The surface covered on the target, a YdhG-like domain-containing protein from Flavobacteriia, combined strands rich in aromatic side chains with polar, lysine-bearing loops and a few charged helical residues. The binder was an antibody Fv. All structures and binding outcomes here came from computational prediction, and none was measured experimentally.

Target sequence: MVNKTQPNNEPVVTYLNTIEPQQKRQDCLRLLEIMEDVMGEKARMWGDMIGVGTYHYKYETGREGDFFIIGFAPRSKNISIYATAYNEQLDKKKADLGKVKLGKSCIYINKLSDISEDKLRVVLKESIIINKERYP

Starting Fv: VH: QVQLVQSGAELKKPGASVKLSCKASGYTPPIEFISWVKQATGQGLEWIGEIHLDEGDTYYNEKFKGRATLTADKSTSTAYMELRSLRSEDSAVYFCAREWAPTDISIWGTGTTVTVSS VL: DIQMTQSPSSLSASVGDRVTITCKASDHSNYPVAWYQQKPGQAPRLLISGNGELYTGVPSRFSGSGTGKDYTLTISSLQPEDFATYYCQQPSIYRSTFGGGTKVEIK

Backbone model:
Amino acid sequence: MVNKTQPNNEPVVTYLNTIEPQQKRQDCLRLLEIMEDVMGEKARMWGDMIGVGTYHYKYETGREGDFFIIGFAPRSKNISIYATAYNEQLDKKKADLGKVKLGKSCIYINKLSDISEDKLRVVLKESIIINKERYP
Amino acid sequence: QVQLVQSGAELKKPGASVKLSCKASGYTPPIEFISWVKQATGQGLEWIGEIHLDEGDTYYNEKFKGRATLTADKSTSTAYMELRSLRSEDSAVYFCAREWAPTDISIWGTGTTVTVSS
Amino acid sequence: DIQMTQSPSSLSASVGDRVTITCKASDHSNYPVAWYQQKPGQAPRLLISGNGELYTGVPSRFSGSGTGKDYTLTISSLQPEDFATYYCQQPSIYRSTFGGGTKVEIK
């Protein structure tokens, strides 16, 4: 029995329905909808992260692998949003989302209502474009 | 498990250059940030600069701009820092710190001691 | 550049004490402060990431707090292995700076 990848997001939804408190669970379910809509694909579990889209990387040494393009993870104190592309222009747009803190390649929010969903969609779309230019 | 191997200790004269290396082995995610940090004996940590391997961009502390050059060789997973026009205050331990996003892996090397003496 | 002013520069405390270290940024940043521990002869070790989360393997007696310009690292009950120097860091990927360090000595 192989259960690595399913044609839908049922493993993701099952995981998210275990998240407490209810506010965080609802925010994560809404993030799932936003990211699947922006990417046009269903999400998958990547360890403890939810990822949408896949790109392939290959180093000259022959090391290679796949990874997700955009994603998020519920964490103990916040929600991590992975818009992993970075440059100064995009980082200004990340900072303008609302009440956020920024990591090197991620955005931390306490709750989804602290940010603009419309601006989040722009940041995610730009991150996808940059990723696809880097990993065609 | 990821391990960082930094090059061995260096003894240099004033005015010389040094090129230090920092090699990662094991799993390497696609997005890497490599920082270099100076610590003179009994002193605090001083950020020198950072290279972003995915984009190739470099960023420098103004104090070291013009003397430090950060490069990397993706084929060997090795980052380099070259420091030119060495002087006695450059005597320090030089750490590399590597972060891999979005896996939240952050690992420091054990440092390379550089001694600059006449 | 954002300068990080860390205080105190050193302190002495007993096992079991609550220890608080402060770090003040010279300006506001959306890149929150990370905290490091360094023991003599060793590389720094990440304790608290920029989002306030404990790094993997860090004991729960460590915590970070603060927003805007003012940040604290707290050790709720000092242990013998916590004798070390602690650094705050503003971890922007374009410009990063460290605080001057706080040496914690056991009485």
């Amino acid at each position: 029995m192989v259960n690595k990848t399913q044609p839908n997001n049922e493993p993701v939804v099952t995981y998210l329905n275990t998240i407490e408190p209810q506010q965080k669970r609802q925010d994560c379910l809404r993030l799932l909808e936003i990211m699947e809509d922006v990417m046009g694909e269903k999400a998958r579990m990547w360890g403890d992260m939810i990822g949408v889209g896949t790109y392939h990387y290959k180093y000259e040494t022959g090391r290679e692998g796949d990874f997700f393009i955009i994603g998020f993870a519920p964490r103990s104190k916040n929600i991590s949003i992975y818009a992993t592309a970075y440059n100064e222009q995009l980082d200004k747009k990340k900072a303008d989302l609302g009440k956020v803190k920024l990591g090197k390649s991620c955005i931390y929010i306490n709750k989804l209502s602290d940010i603009s969903e419309d601006k989040l969609r722009v940041v995610l779309k730009e991150s996808i474009i940059i990723n696809k230019e880097r990993y065609p | 498990q990821v391990q960082l191997v930094q090059s061995g200790a260096e003894l240099k004269k004033p005015g010389a250059s040094v090129k230090l290396s920092c090699k990662a082995s094991g799993y390497t995610p696609p997005i890497e940030f490599i920082s270099w940090v100076k610590q003179a004996t009994g002193q605090g940590l001083e950020w020198i600069g950072e290279i972003h391997l995915d984009e190739g961009d470099t960023y420098y502390n103004e104090k070291f701009k013009g003397r430090a050059t950060l490069t990397a060789d993706k084929s060997t997973s090795t980052a380099y820092m070259e420091l030119r026009s060495l002087r006695s205050e450059d005597s320090a331990v030089y750490f590399c710190a590597r972060e891999w996003a979005p896996t939240d892996i952050s690992i420091w090397g054990t440092g390379t001691t550089v001694t600059v003496s006449s | 550049d954002i300068q990080m002013t860390q205080s105190p520069s050193s302190l002495s405390a007993s096992v079991g004490d609550r220890v608080t270290i402060t770090c003040k940024a010279s300006d506001h940043s959306n890149y929150p402060v990370a905290w490091y521990q360094q023991k003599p002869g060793q590389a720094p070790r990440l304790l608290i990431s920029g989002n306030g989360e404990l790094y993997t393997g860090v004991p729960s007696r460590f915590s970070g707090s603060g927003t805007g310009k003012d940040y604290t690292l707290t050790i709720s009950s000092l242990q013998p292995e916590d004798f070390a120097t602690y650094y705050c860091q503003q971890p922007s990927i374009y410009r990063s700076t460290f605080g001057g360090g706080t040496k914690v000595e056991i009485k």

Numbering is sequential along each chain, not by an antibody scheme. Binder residues are marked heavy or light, and all others belong to the target.

In the starting model, heavy Pro30 lay against Tyr55 and Tyr57, while heavy Glu50 and heavy Glu99 formed salt bridges with Lys104. Light Asn30 paired with the backbone of Leu102, and light Tyr94 reached Glu88 and Asp91. Each mutant was made from, and compared with, the best design so far, the incumbent.

The heavy p.Asp54His mutant's predicted affinity for the target was maintained. The CDR-H2 aspartate had formed a salt bridge with Arg134 and a hydrogen bond with Tyr135, whereas histidine only grazed Tyr59. New contacts from CDR-H1 to Tyr59 and Arg63 may have compensated. The edit was not kept.

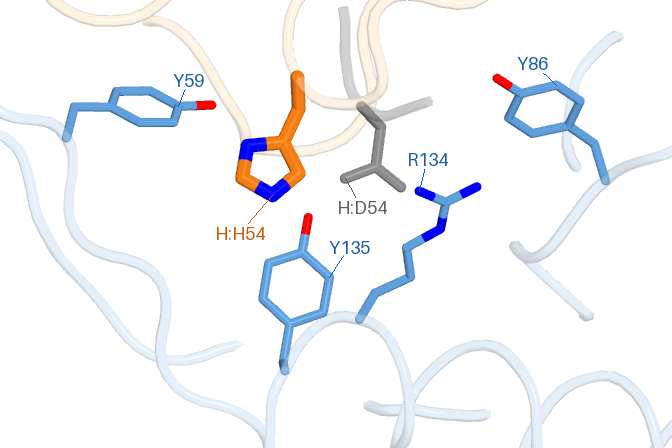
Heavy p.Asp54His, with the old side chain in gray, the new one in orange, and target Tyr59, Tyr86, Arg134 and Tyr135 in blue. Only one of the repeated predictions is pictured each time, with dashes for its possible hydrogen bonds; the discussion ignores those that don't recur across predictions.

It was through heavy p.Pro30Tyr that the binder was next modified, and its predicted affinity fell. The CDR-H1 proline had rested on the rings of Tyr55 and Tyr57, but the mutant could not be placed reliably. A compact residue may suit that aromatic surface better than a bulky one. The incumbent stood.

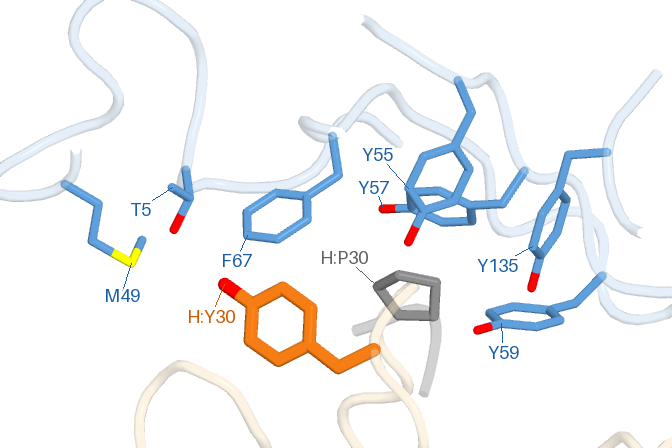
Heavy p.Pro30Tyr near target Tyr55, Tyr57, Tyr59 and Phe67.

Following light p.Glu53Arg, the binder was predicted to bind more weakly. The CDR-L2 glutamate had hydrogen-bonded to Ser76 and the backbone of Lys77. No trustworthy pose emerged for the mutant, but replacing an acceptor with a cation beside Arg75 and Lys77 was plausibly unfavorable. Glutamate stayed.

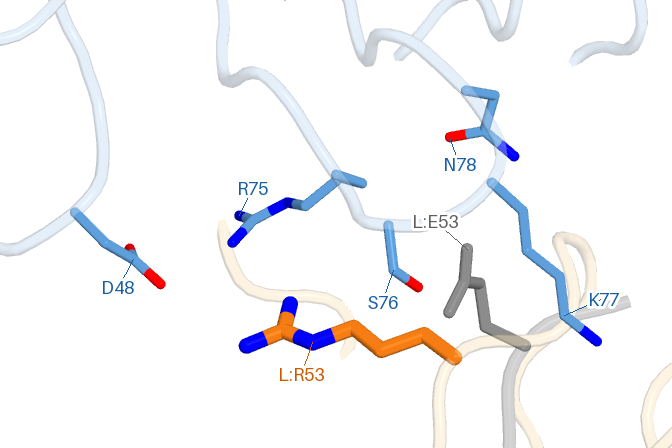
Light p.Glu53Arg beside target Arg75, Ser76, Lys77 and Asn78.

In the heavy p.Tyr27Asn mutant, modelled recognition of the target was intact. Tyrosine and asparagine alike merely brushed Tyr57, suggesting that this CDR-H1 side chain contributed little. The salt bridge from heavy Asp54 to Arg134 disappeared, again without evident cost. The starting design remained the incumbent.

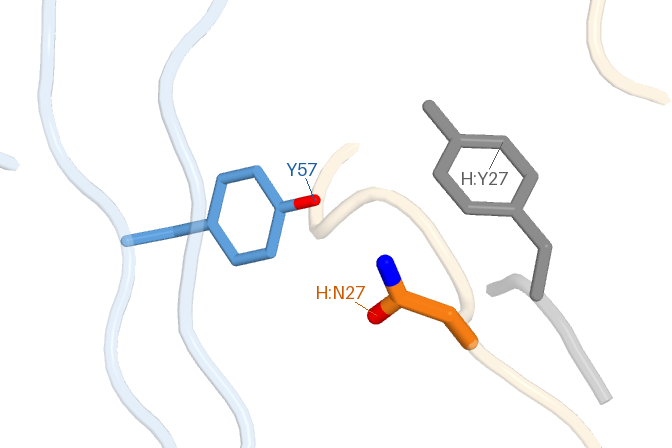
Heavy p.Tyr27Asn with target Tyr57.

Had heavy p.Pro30Arg and light p.Tyr94Leu been adopted together, the target would, by prediction, have been held more weakly. The pair removed the proline from Tyr55 and Tyr57, along with a CDR-L3 tyrosine that had hydrogen-bonded to Asp91 and the backbone of Asn87 and Glu88. Leucine has no side-chain group for such bonds, but the pose was uncertain and neither edit could be blamed alone. Both were dropped.

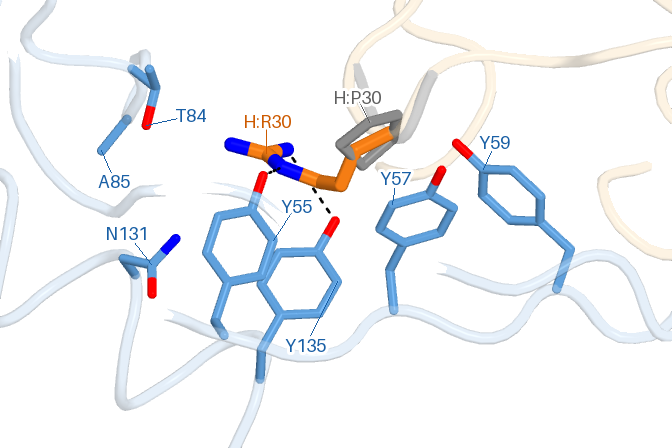
Heavy p.Pro30Arg near target Tyr55, Tyr57, Tyr59 and Tyr135.

Heavy p.Ala101Glu was expected to improve binding greatly. The CDR-H3 alanine had simply touched Ser105. Glutamate lay along Gly103, Lys104 and Cys106 and hydrogen-bonded to the backbone of Lys104 and Ser105. A carboxylate is a good partner for a loop's exposed amide groups, which probably explained the gain. Heavy Trp100 and heavy Pro102 also settled against Ser105, although heavy Phe33 lost contact with Lys104. This mutant became the incumbent.

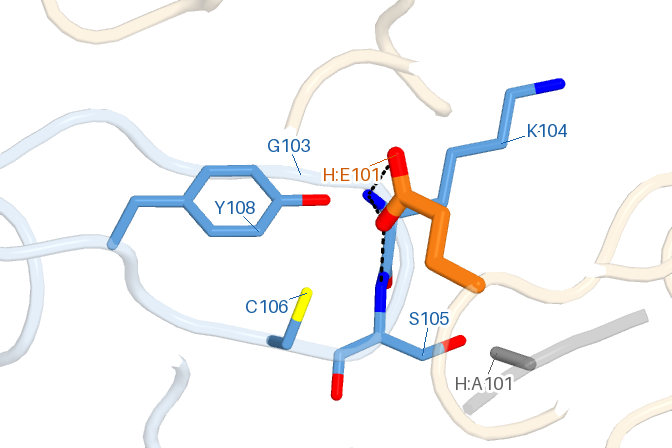
Heavy p.Ala101Glu at target Gly103, Lys104, Ser105 and Cys106.

The heavy p.Trp100Asp and heavy p.Glu101Leu double mutant's predicted affinity decreased sharply. Tryptophan had covered Phe67, Thr84 and Ser105, while aspartate found no lasting partner. Leucine touched Ser105 but lacked the glutamate's hydrogen bonds to the backbone. Either the lost aromatic packing or the lost polar anchor could have been responsible, and the incumbent was retained.

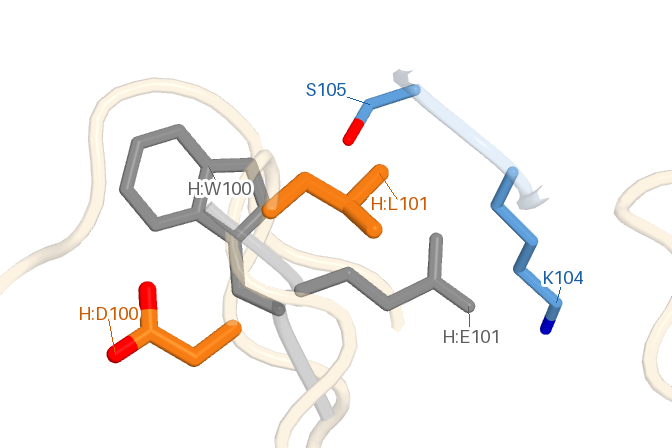
Heavy p.Trp100Asp and heavy p.Glu101Leu near target Lys104 and Ser105, with the old binder superposed on the new pose.

It was through heavy p.Glu55Leu and light p.Ile93Arg that the binder was then altered, and its computed affinity rose. In CDR-H2, leucine stayed against Arg134 but gave up the salt bridge that glutamate had made in the incumbent. In CDR-L3, arginine preserved isoleucine's contact with Lys104, hydrogen-bonded to that residue's backbone and leaned on Tyr86. A long hydrogen-bond donor seemed well suited there, though neither edit was tested alone. Both were carried forward.

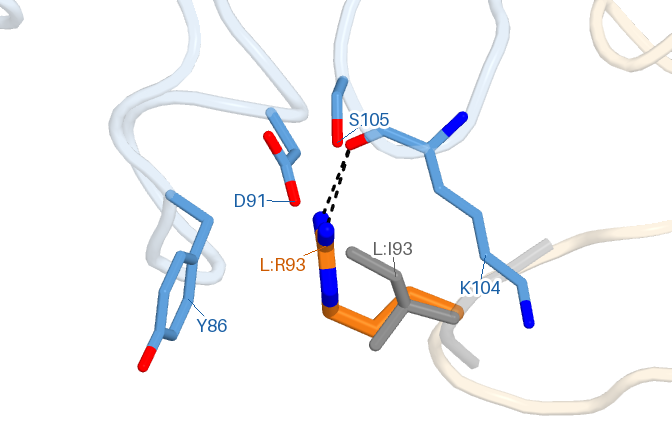
Light p.Ile93Arg among target Tyr86, Asp91, Lys104 and Ser105.

Following light p.Pro32Val, the binder was predicted to bind more strongly. The CDR-L1 proline had contacted only Lys101. Valine also reached Leu102 and Tyr108, and its main chain hydrogen-bonded to that of Leu102. Proline lacks an amide hydrogen, so the edit probably supplied a missing donor as well as broader packing. Light Pro91 also came against Lys104, and the mutant became the incumbent.

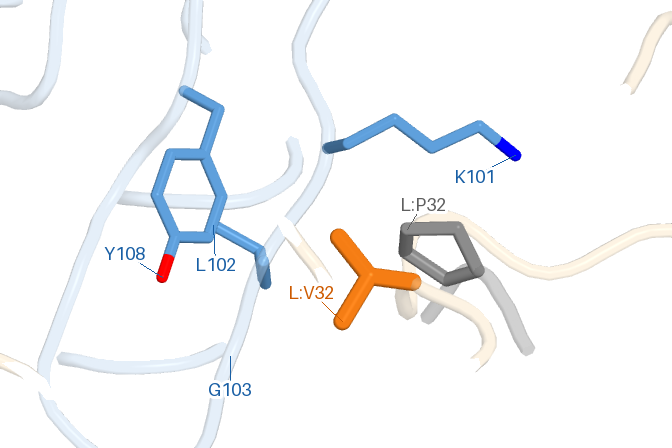
Light p.Pro32Val with target Lys101, Leu102, Gly103 and Tyr108.

In the heavy p.Pro102Leu mutant, modelled recognition was much poorer. The CDR-H3 proline had fitted against Tyr82, Ser105 and Cys106. Leucine kept Tyr82 but exchanged the loop contacts for Phe67, and neighbouring heavy Glu101 lost its hydrogen bonds to the backbone of Lys104 and Ser105. The rigid ring had presumably held that glutamate in register. Proline stayed.

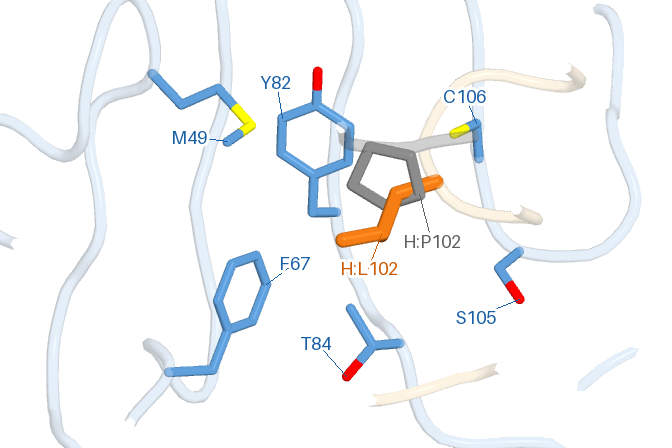
Heavy p.Pro102Leu among target Phe67, Tyr82, Ser105 and Cys106.

Had heavy p.Ile31Lys been adopted, the target would, by prediction, have been held about equally tightly. The CDR-H1 isoleucine had packed against Thr84 and Tyr86, whereas lysine only skimmed these and nearby tyrosines. That packing was apparently dispensable, or was offset by new CDR-H3 contacts with Cys106 and Phe67. The incumbent was unchanged.

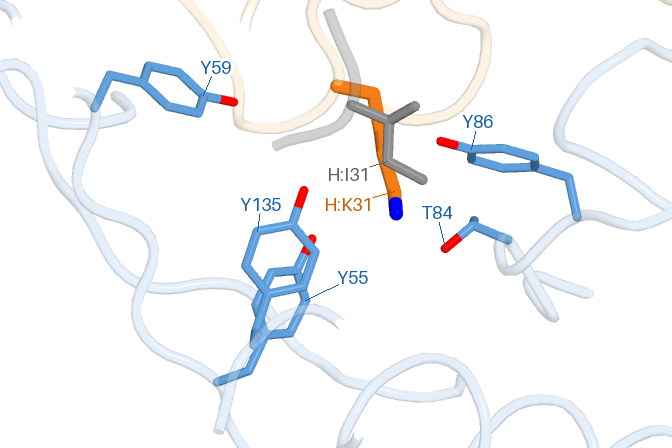
Heavy p.Ile31Lys near target Tyr55, Tyr59, Thr84, Tyr86 and Tyr135.

Light p.Ser96Trp was expected to weaken binding. The CDR-L3 serine had made no persistent contact, and tryptophan scarcely reached Lys104. Meanwhile light Pro91 came away from Lys104, and heavy Pro102 from Ser105. The indole may have crowded the binder loops around this site, and the edit was discarded.

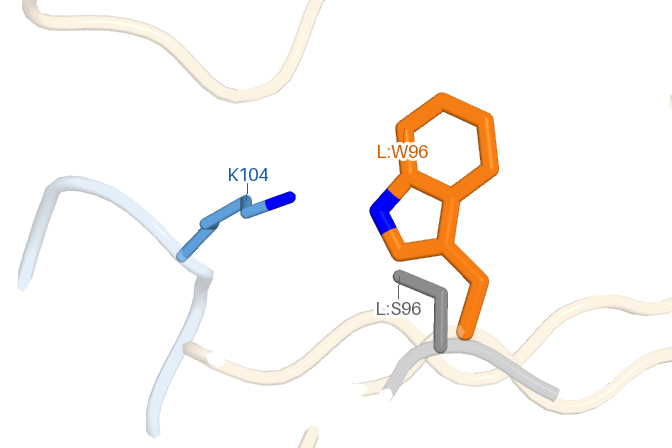
Light p.Ser96Trp beside target Lys104.

The heavy p.Asp54Leu and heavy p.Pro102Leu double mutant's predicted affinity decreased. In CDR-H2, the aspartate by now rested on Tyr59, and leucine did likewise. In CDR-H3, leucine again left Ser105 and Cys106, lying on Phe67, Tyr82 and Thr84, while heavy Glu101 lost its bond to the Ser105 backbone. The resemblance to the single mutant pointed to the proline's removal as the likelier cause. Neither edit was kept.

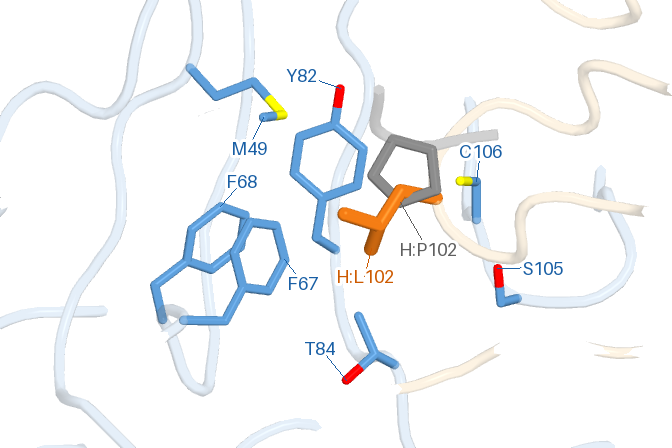
Heavy p.Pro102Leu with target Phe67, Tyr82, Thr84, Ser105 and Cys106.

It was through light p.Asn51Ser that CDR-L2 was modified, and computed affinity held steady. Serine, like asparagine, lay against Tyr108 and used its backbone to hydrogen-bond to Asn78, so the side-chain amide appeared unnecessary. Light Gly52 lost its bond to Lys77 without a clear penalty. The incumbent stood.

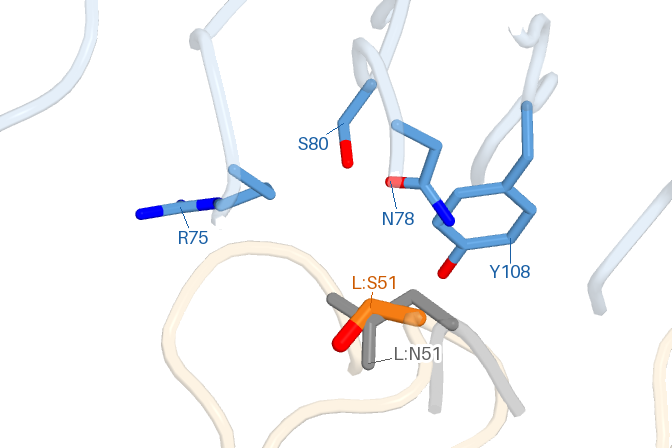
Light p.Asn51Ser near target Arg75, Asn78, Ser80 and Tyr108.

Following heavy p.Thr28Trp and heavy p.Ile31Gly, the binder was predicted to bind about as strongly as before. Tryptophan kept threonine's packing against Arg63, lost the hydrogen bond to it, and bonded through its backbone to Tyr57. Glycine gave up isoleucine's contacts with Thr84 and Tyr86. These CDR-H1 changes may have cancelled out or each mattered little, and they were not carried forward.

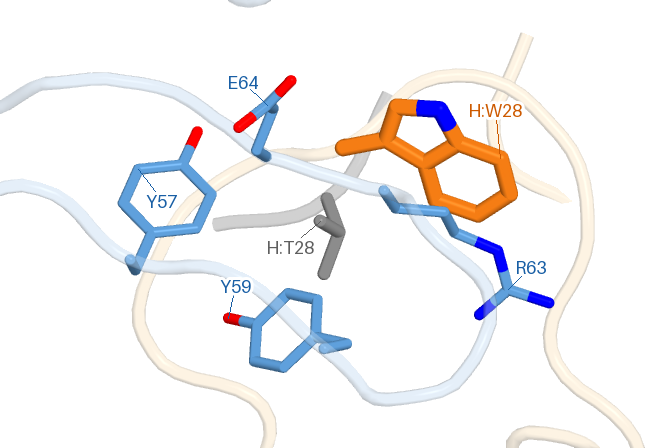
Heavy p.Thr28Trp beside target Tyr57, Tyr59, Arg63 and Glu64.

The best design overall therefore carried heavy p.Glu55Leu, heavy p.Ala101Glu, light p.Pro32Val and light p.Ile93Arg. Its predicted binding was far better than that of the starting Fv, and its interface was modelled with confidence.

Final Fv: VH: QVQLVQSGAELKKPGASVKLSCKASGYTPPIEFISWVKQATGQGLEWIGEIHLDLGDTYYNEKFKGRATLTADKSTSTAYMELRSLRSEDSAVYFCAREWEPTDISIWGTGTTVTVSS VL: DIQMTQSPSSLSASVGDRVTITCKASDHSNYVVAWYQQKPGQAPRLLISGNGELYTGVPSRFSGSGTGKDYTLTISSLQPEDFATYYCQQPSRYRSTFGGGTKVEIK

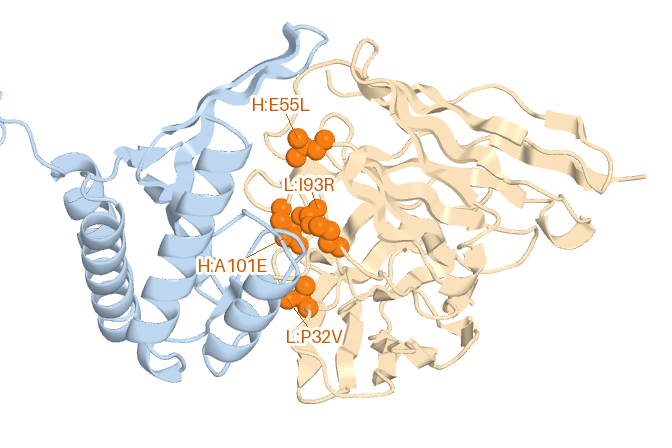
The final complex, with the target in pale blue, the binder in pale orange, and side chains that differ from the start as orange spheres.

Above all, the predictions favored a binder that engaged the target's backbone from Leu102 to Cys106. That meant a carboxylate at heavy 101, a proline at heavy 102 that apparently positioned it, and a small hydrophobic residue with a free backbone amide at light 32. Arginine at light 93, reaching the same loop, and leucine at heavy 55, against Arg134, were favored as a pair. Around this core, the models preferred compact proline at heavy 30 on the aromatic strands and an acidic acceptor at light 53 beside Ser76 and Lys77. The aromatics heavy Trp100 and light Tyr94 also looked worth keeping, although each was replaced only in a double mutant.

Heavy positions 27, 28, 31 and 54 and light 51 tolerated change without predicted gain. The predictions argued against bulky residues at heavy 30 or light 96, a positive charge at light 53, and CDR-H3 edits that cost heavy Glu101 its hydrogen bonds to the target loop, even when they added hydrophobic contact nearby.